Student: A tryptophan on one of the target's strands stands out at this site. What surrounds it?

Tutor: Hydrophobic side chains, bordered by acidic ones. The target is the ribosomal silencing factor RsfS from Chloroflexota, and the binder is a nanobody. All structures and binding effects here are computed, not measured.

Student: I number each chain sequentially, without an antibody scheme.

The target: MNLSPDTRRERRRSLEPAKLAHLIVDLLEEHLAVEIVMLDLREITPLADFFVICTAESNRQTRMLQEIIAEELKKEHNTRPLSTEGEPASGWVLLDYNTVVVHIFSKETRAFYRLEELWKEAPVVLKIQ

The starting nanobody: QVQLQESGGGLVQAGGSLRLSCAASGISISRSVLAWYRQTPGKQRERIAIILPRGIAGYVDSVKGRFTISRDDAKNTMYLQMNSLIPEDTAVYYCNLLDPYSEEIEPFWGRGTQVTVSS

Structure prediction before any mutation:
Amino acid sequence: MNLSPDTRRERRRSLEPAKLAHLIVDLLEEHLAVEIVMLDLREITPLADFFVICTAESNRQTRMLQEIIAEELKKEHNTRPLSTEGEPASGWVLLDYNTVVVHIFSKETRAFYRLEELWKEAPVVLKIQ
Amino acid sequence: QVQLQESGGGLVQAGGSLRLSCAASGISISRSVLAWYRQTPGKQRERIAIILPRGIAGYVDSVKGRFTISRDDAKNTMYLQMNSLIPEDTAVYYCNLLDPYSEEIEPFWGRGTQVTVSS
Repeated sequence: MNLSPDTRRERRRSLEPAKLAHLIVDLLEEHLAVEIVMLDLREITPLADFFVICTAESNRQTRMLQEIIAEELKKEHNTRPLSTEGEPASGWVLLDYNTVVVHIFSKETRAFYRLEELWKEAPVVLKIQ
Repeated sequence: QVQLQESGGGLVQAGGSLRLSCAASGISISRSVLAWYRQTPGKQRERIAIILPRGIAGYVDSVKGRFTISRDDAKNTMYLQMNSLIPEDTAVYYCNLLDPYSEEIEPFWGRGTQVTVSS
């Protein structure tokens, strides 16, 4: 870890895509999201490196997960999303961090879309619960 | 009122191509998740392709490599380019829009367009 040329000047550090995805998985698991899946898209599309897909059990949990991810990435890693789409009540919230796209589903919407079936060729890096 | 209108269906010889369009009104598609479904008589409607707001697309195996979903947010229209058609692709094709900001949790559906592939 290199120090800045001026110890009082903070150097920005961005996370490597896989490390960013794993950090997000850890935050989701810590805050009790279920059915967490990380997919490797690097051989599938140039538009993103990983999907992180999970299920939240309530609209309140969905909102909490969105806020915790955004706060942690901004505060600790100076990382903001390209976009955030959706409200918790819609059943599908998408957090687009460019190299990592996070999908927070309600149980019902997860079952309806079965999103991961559209990327079956993508390696599953991890699956929790 | 949100409305989705498919067009571009028709009769085509096996090996041929068609391009389907889905024009949306009453909502901007720019922040929506969009999909194409198809249905043959007596079977459940099946999703064949999805496209996210930033253009990341996914496909079921039966169409992968042959079909391309795309979106033109400026024209408020989604497309399905269908190449190398086979008779098994014969179906009614529906567009589907999930509005992530709607108070309704159900997606919007088009009325469908028939595609018939002759052997």

What happens with the binder's Arg54 to Leu and Tyr101 to Val?

Tutor: Predicted affinity falls sharply. In CDR2, Arg54 forms a salt bridge with target Asp96 and hydrogen bonds to the target backbone at Leu47 and Asn98, whereas Leu only rests against Asp96 and Val101. In CDR3, Val gives up Tyr101's hydrogen bonds to target Glu85 and Gly86. Either loss could be responsible.

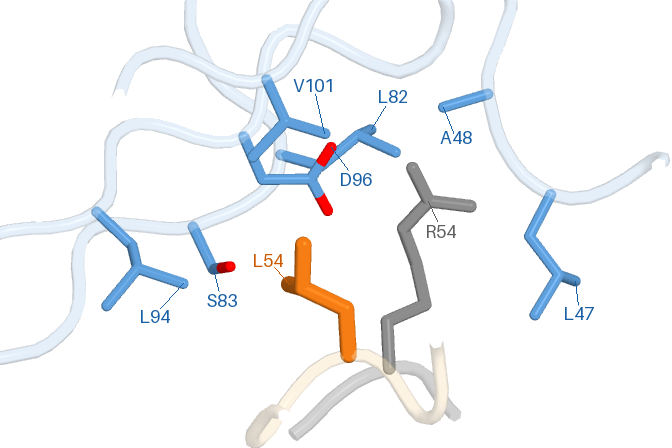
Arg54 to Leu near target Asp96 and Val101, with the old side chain gray, the new one orange and target residues blue. Only one of the repeated predictions is pictured each time, with dashes for its possible hydrogen bonds; the text goes by what most predictions agree on, which may be fewer bonds.

Student: Back on the starting design, what about Gly58 to Trp and Pro107 to Ile?

Tutor: Computed binding drops steeply, and the nanobody docks differently. Gly58 grazes target Leu118 and Trp119, but Trp lands by Phe51 and Leu94. Position 107 leaves target Phe112 for Pro46. The original pose may not accommodate the added bulk.

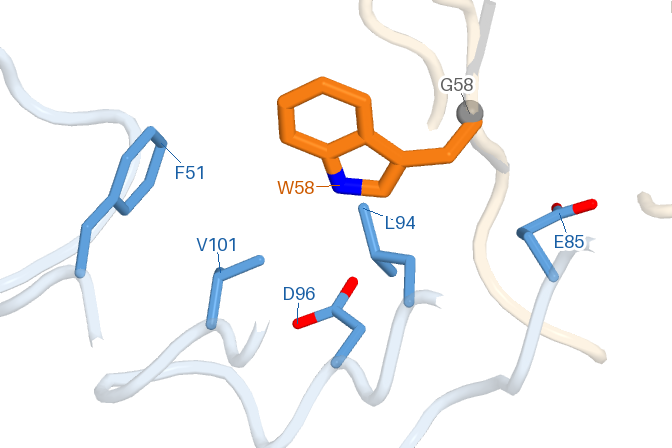
Gly58 to Trp near target Phe51 and Leu94, with the old binder laid onto the new pose.

Student: And Ile50 to Thr with Asn96 to Tyr?

Tutor: That mutant is expected to reduce affinity. Ile50, in CDR2, lies against target Trp92, Tyr113, Leu115, Leu118 and Trp119. Smaller, polar Thr keeps only Leu118. The binder's new Tyr96 leans on target Tyr113, apparently without making up the difference.

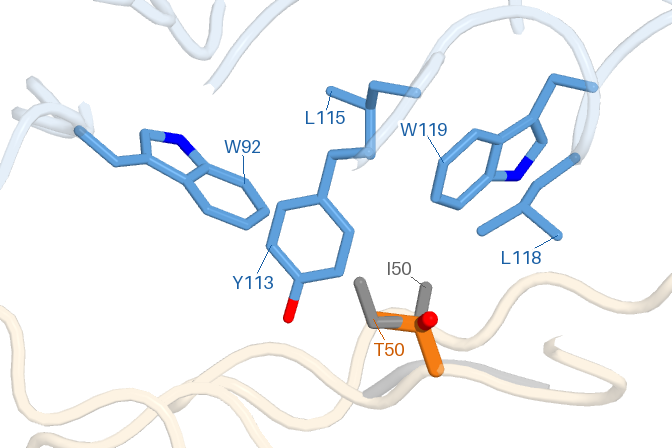
Ile50 to Thr beside target Trp92, Tyr113 and Leu118.

Student: How does Arg54 to Lys fare with Gly58 to Leu?

Tutor: It is predicted to weaken binding greatly. No reliable pose emerges, so there are no new contacts to read. Lys keeps the charge but lacks arginine's branched hydrogen-bonding group, though Leu58 could equally be responsible.

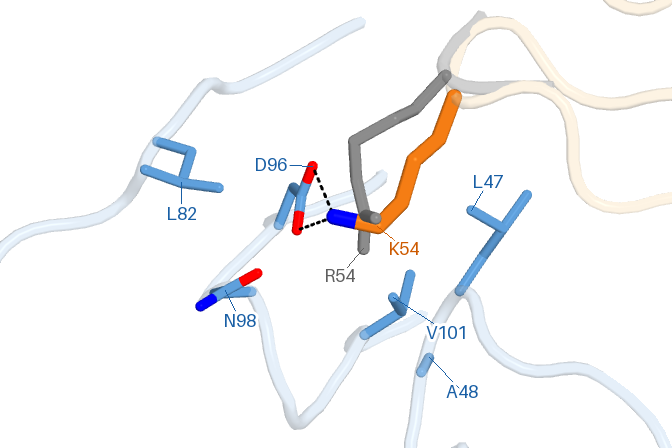
Arg54 to Lys, with target Leu47, Asp96 and Asn98.

Student: Take Arg54 to Tyr and Tyr101 to Lys.

Tutor: Computed binding goes far down. Tyr54 hydrogen bonds to target Ser83 and Glu85 but cannot replace the salt bridge. Lys101 only brushes target Gly86 and Glu87, so a positive charge near these acids does not guarantee pairing.

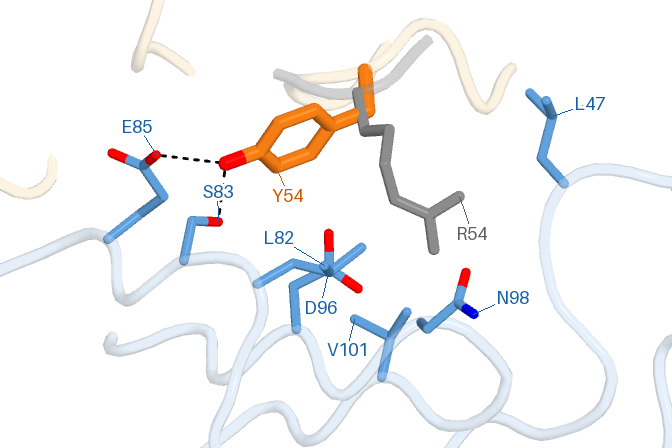
Arg54 to Tyr near target Ser83, Glu85 and Asp96.

Student: What about Leu52 to Lys plus Tyr101 to Gly?

Tutor: Predicted affinity plunges, and the pose is too uncertain to interpret. Leu52 normally sits against target Phe51, Trp92 and Leu94, probably a poor place for a charge, while Gly removes Tyr101's side chain altogether.

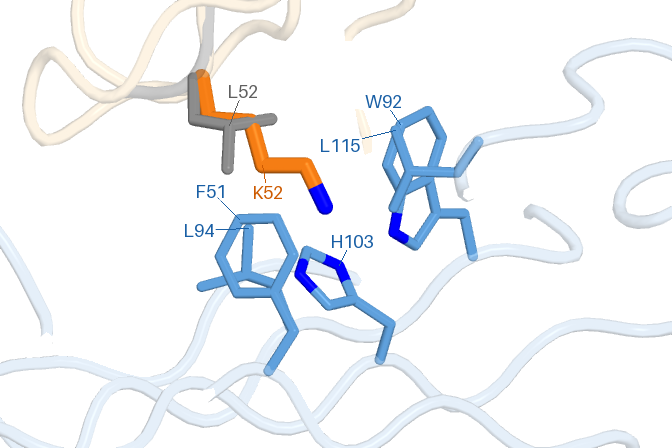
Leu52 to Lys near target Phe51, Trp92 and Leu94, with the mutant laid onto the earlier pose.

Student: Suppose Ile50 to Tyr comes with Leu52 to Phe.

Tutor: The pair is expected to reduce affinity severely. Phe52 reaches further, adding target His103, Leu115 and Trp119, but Tyr50 retains only Tyr113 and Leu118. The pose shifts, and framework Arg47 loses its hydrogen bond to target Arg114's backbone. Two rings may overfill the space.

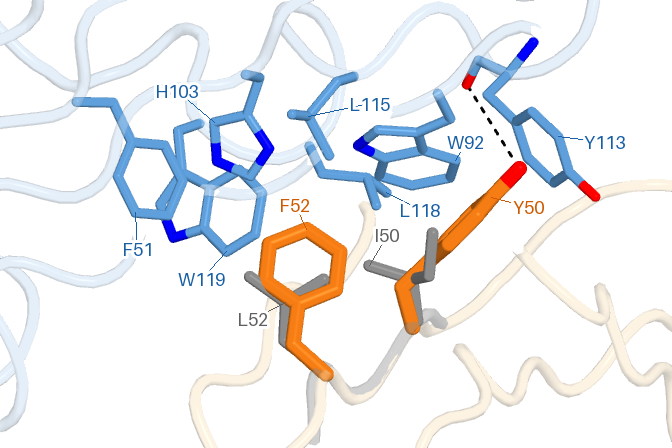
Ile50 to Tyr and Leu52 to Phe around target Trp92, Tyr113 and Trp119.

Student: And Gly58 to Glu with Leu98 to Met?

Tutor: Computed binding is essentially unchanged. Glu58 settles against target Leu118 and Trp119, so this position can take a side chain. Met98 preserves leucine's contacts with target Trp92 and Tyr113, though binder Ile50 and Leu52 slip off Trp92. The starting design remains the running best.

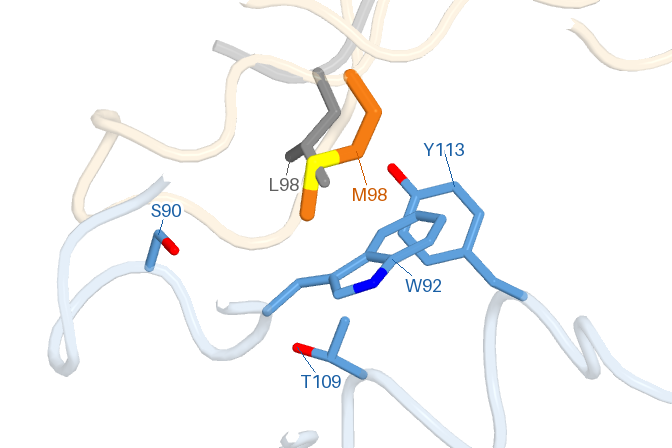
Leu98 to Met beside target Trp92 and Tyr113.

Student: What do Glu103 to Asp and Ile105 to Gly do?

Tutor: Predicted affinity rises, making this the running best. Glu103 has no stable contact and Asp merely skims target Ala89, while position 105 stays loosely beside Ala89 and Ser90. Elsewhere, binder Tyr37 meets target Phe112, and binder Asn96 hydrogen bonds to Tyr113. Those contacts also appear in the first mutant, so they hardly explain the gain. Perhaps CDR3 settles more easily.

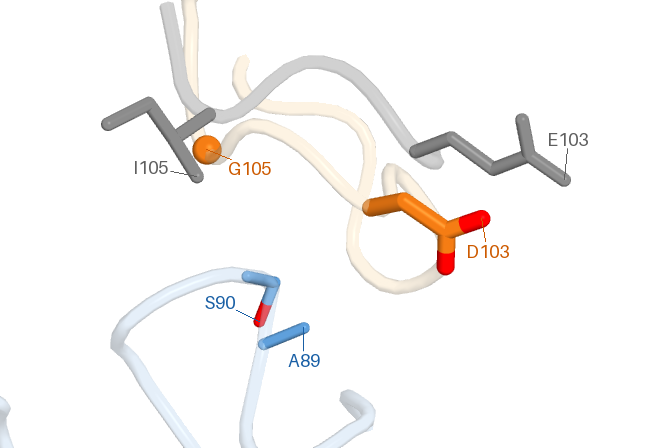
Glu103 to Asp and Ile105 to Gly near target Ala89 and Ser90.

Student: Building on that, what about Pro100 to Leu and Glu104 to Gly?

Tutor: This mutant is predicted to strengthen binding greatly and becomes the running best. Leu100 keeps proline's backbone hydrogen bonds to target Glu87 and Ser90 and adds hydrophobic contact with Trp92 and Leu94. Gly104 forms a backbone hydrogen bond with target Ala89, which Glu only grazes. Both better packing and a more pliable loop plausibly contribute.

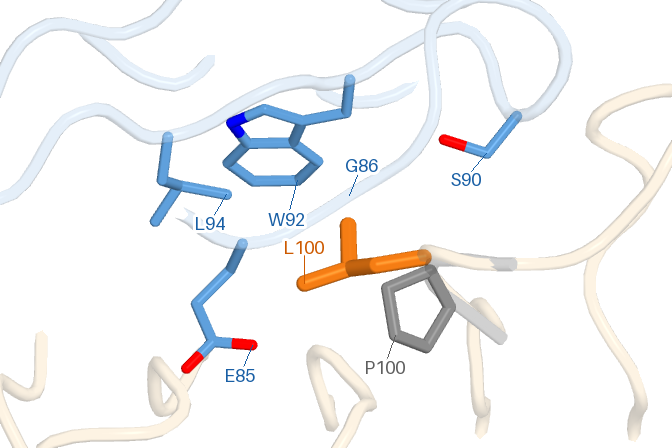
Pro100 to Leu by target Ser90, Trp92 and Leu94.

Student: From there, what of Gly105 to Leu and Pro107 to Glu?

Tutor: Predicted affinity holds about level, so neither is kept. Leu105 gains a backbone hydrogen bond to target Ser90 and contact with Trp92, and Glu107 still touches Phe112. Binder Ile50, however, loses Trp92 and Leu115, which may cancel any benefit.

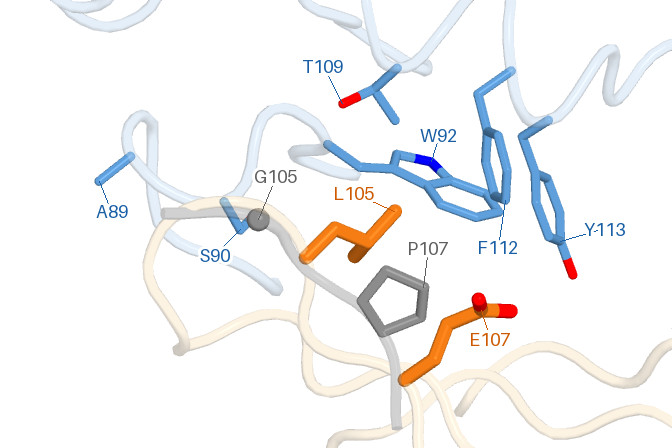
Gly105 to Leu and Pro107 to Glu near target Ser90, Trp92 and Phe112.

Student: How about Ile56 to Leu with Leu100 to His?

Tutor: Computed binding falls a long way. Leu56 keeps target Leu47 but trades Phe51 for Thr45 and Ala48. The more polar His100 holds no lasting contact, giving up both leucine's packing and its backbone bonds. That looks the likelier cause, though it is not isolated.

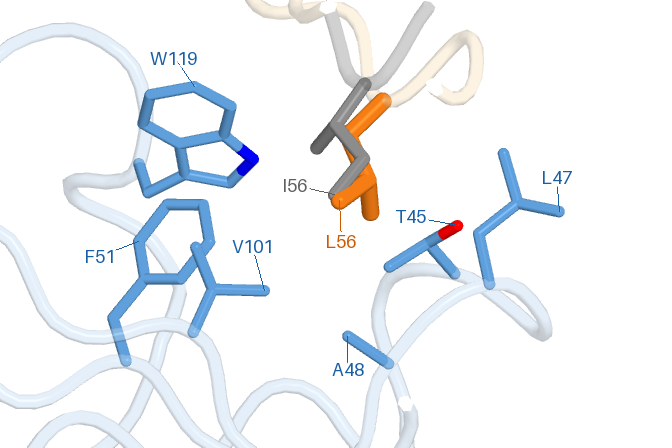
Ile56 to Leu near target Thr45, Leu47, Ala48 and Phe51.

Student: And Gly58 to Ser with Asp99 to Thr?

Tutor: They are predicted to weaken binding substantially. Ser58 gains a hydrogen bond to target Leu118's backbone, and position 99 stays marginal to Ser90. Meanwhile binder Leu52 loses target Phe51 and Leu94, and Ile50 loses Leu115. The new bond may come at the expense of central packing.

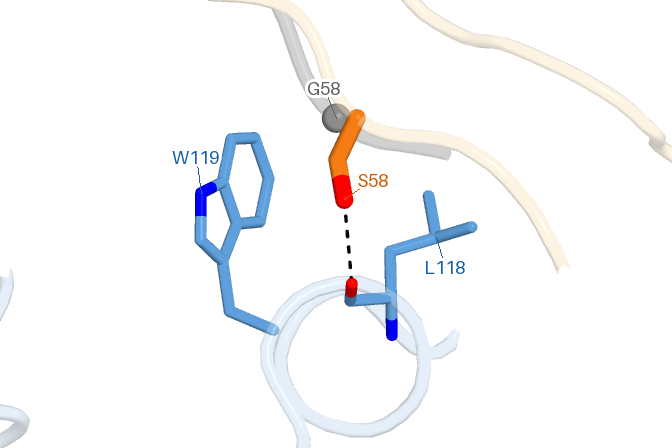
Gly58 to Ser beside target Leu118 and Trp119.

Student: What follows from Ala57 to Leu and Asp99 to Leu?

Tutor: A large fall in predicted affinity. Leu57 adds a backbone hydrogen bond to target Trp119, and Leu99, like Asp, scarcely reaches Ser90. Nearby, binder Leu100 loses target Leu94, and Ser102 loses its backbone bond to Ser90. Asp99 may help shape CDR3, though its own contacts cannot show that.

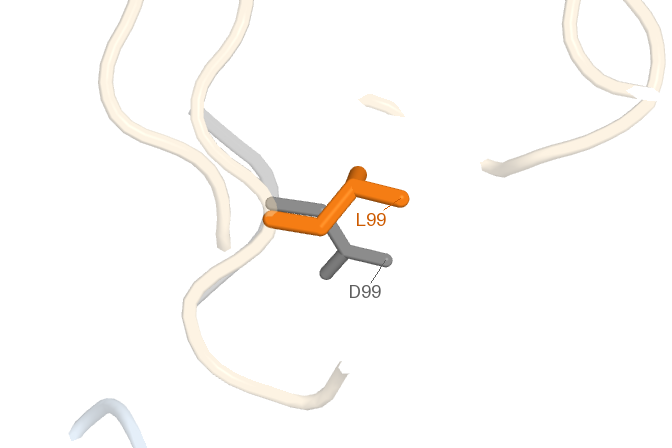
Asp99 to Leu, with no target residue close enough to draw.

Student: And Leu98 to Ile with Asp99 to Asn?

Tutor: Computed binding stays much the same, and the running best stands. Ile98 keeps target Tyr113 but loses Trp92, while binder Arg31 gains a salt bridge with Glu85. Asn99 remains at the fringe of Ser90. Its resemblance to Asp suggests that shape matters more than charge there.

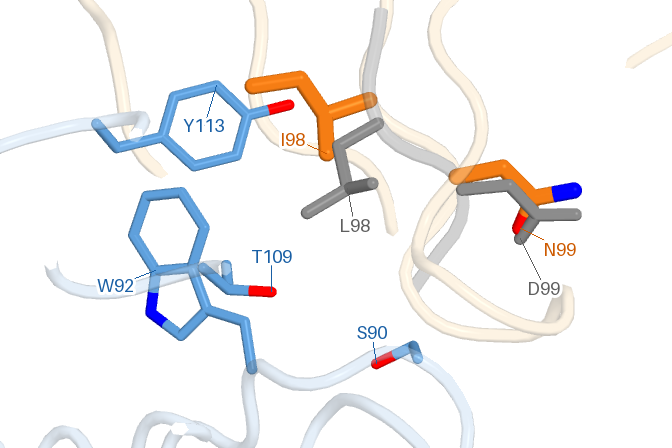
Leu98 to Ile and Asp99 to Asn near target Ser90, Trp92 and Tyr113.

Student: Which design is best overall?

Tutor: The one carrying Pro100 to Leu, Glu103 to Asp, Glu104 to Gly and Ile105 to Gly. Its predicted affinity is far above the start's, and its interface is modelled with confidence.

Its sequence: QVQLQESGGGLVQAGGSLRLSCAASGISISRSVLAWYRQTPGKQRERIAIILPRGIAGYVDSVKGRFTISRDDAKNTMYLQMNSLIPEDTAVYYCNLLDLYSDGGEPFWGRGTQVTVSS

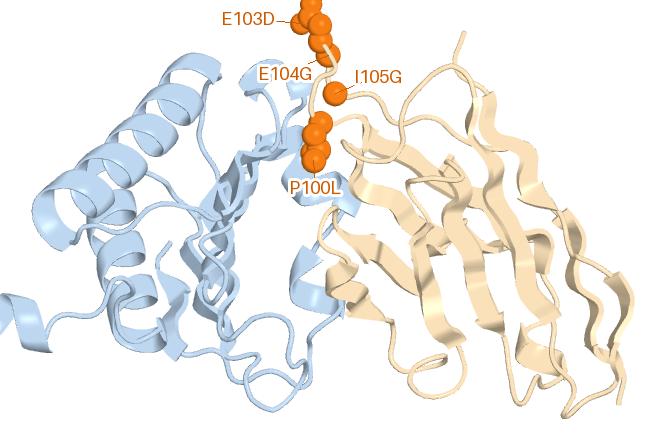
The final complex, with the target pale blue, the binder pale orange and side chains that differ from the start as orange spheres.

Student: What does this target want from a binder?

Tutor: With the caveat that every mutation comes paired, the predictions favor medium-sized hydrophobic side chains around target Trp92: the binder's Ile50, Leu52 and Leu100, with Leu, Met or Ile at 98. At the polar border, they favor binder Arg54 against target Asp96 and binder Tyr101 against Glu85. They also favor a CDR3 with Gly104 that bonds to the target backbone at Glu87, Ala89 and Ser90, and Asp or Asn at 99. They argue against polar residues at 50, 52 or 100, rings at both 50 and 52, replacing Arg54 or Tyr101, and new contacts that displace the central packing.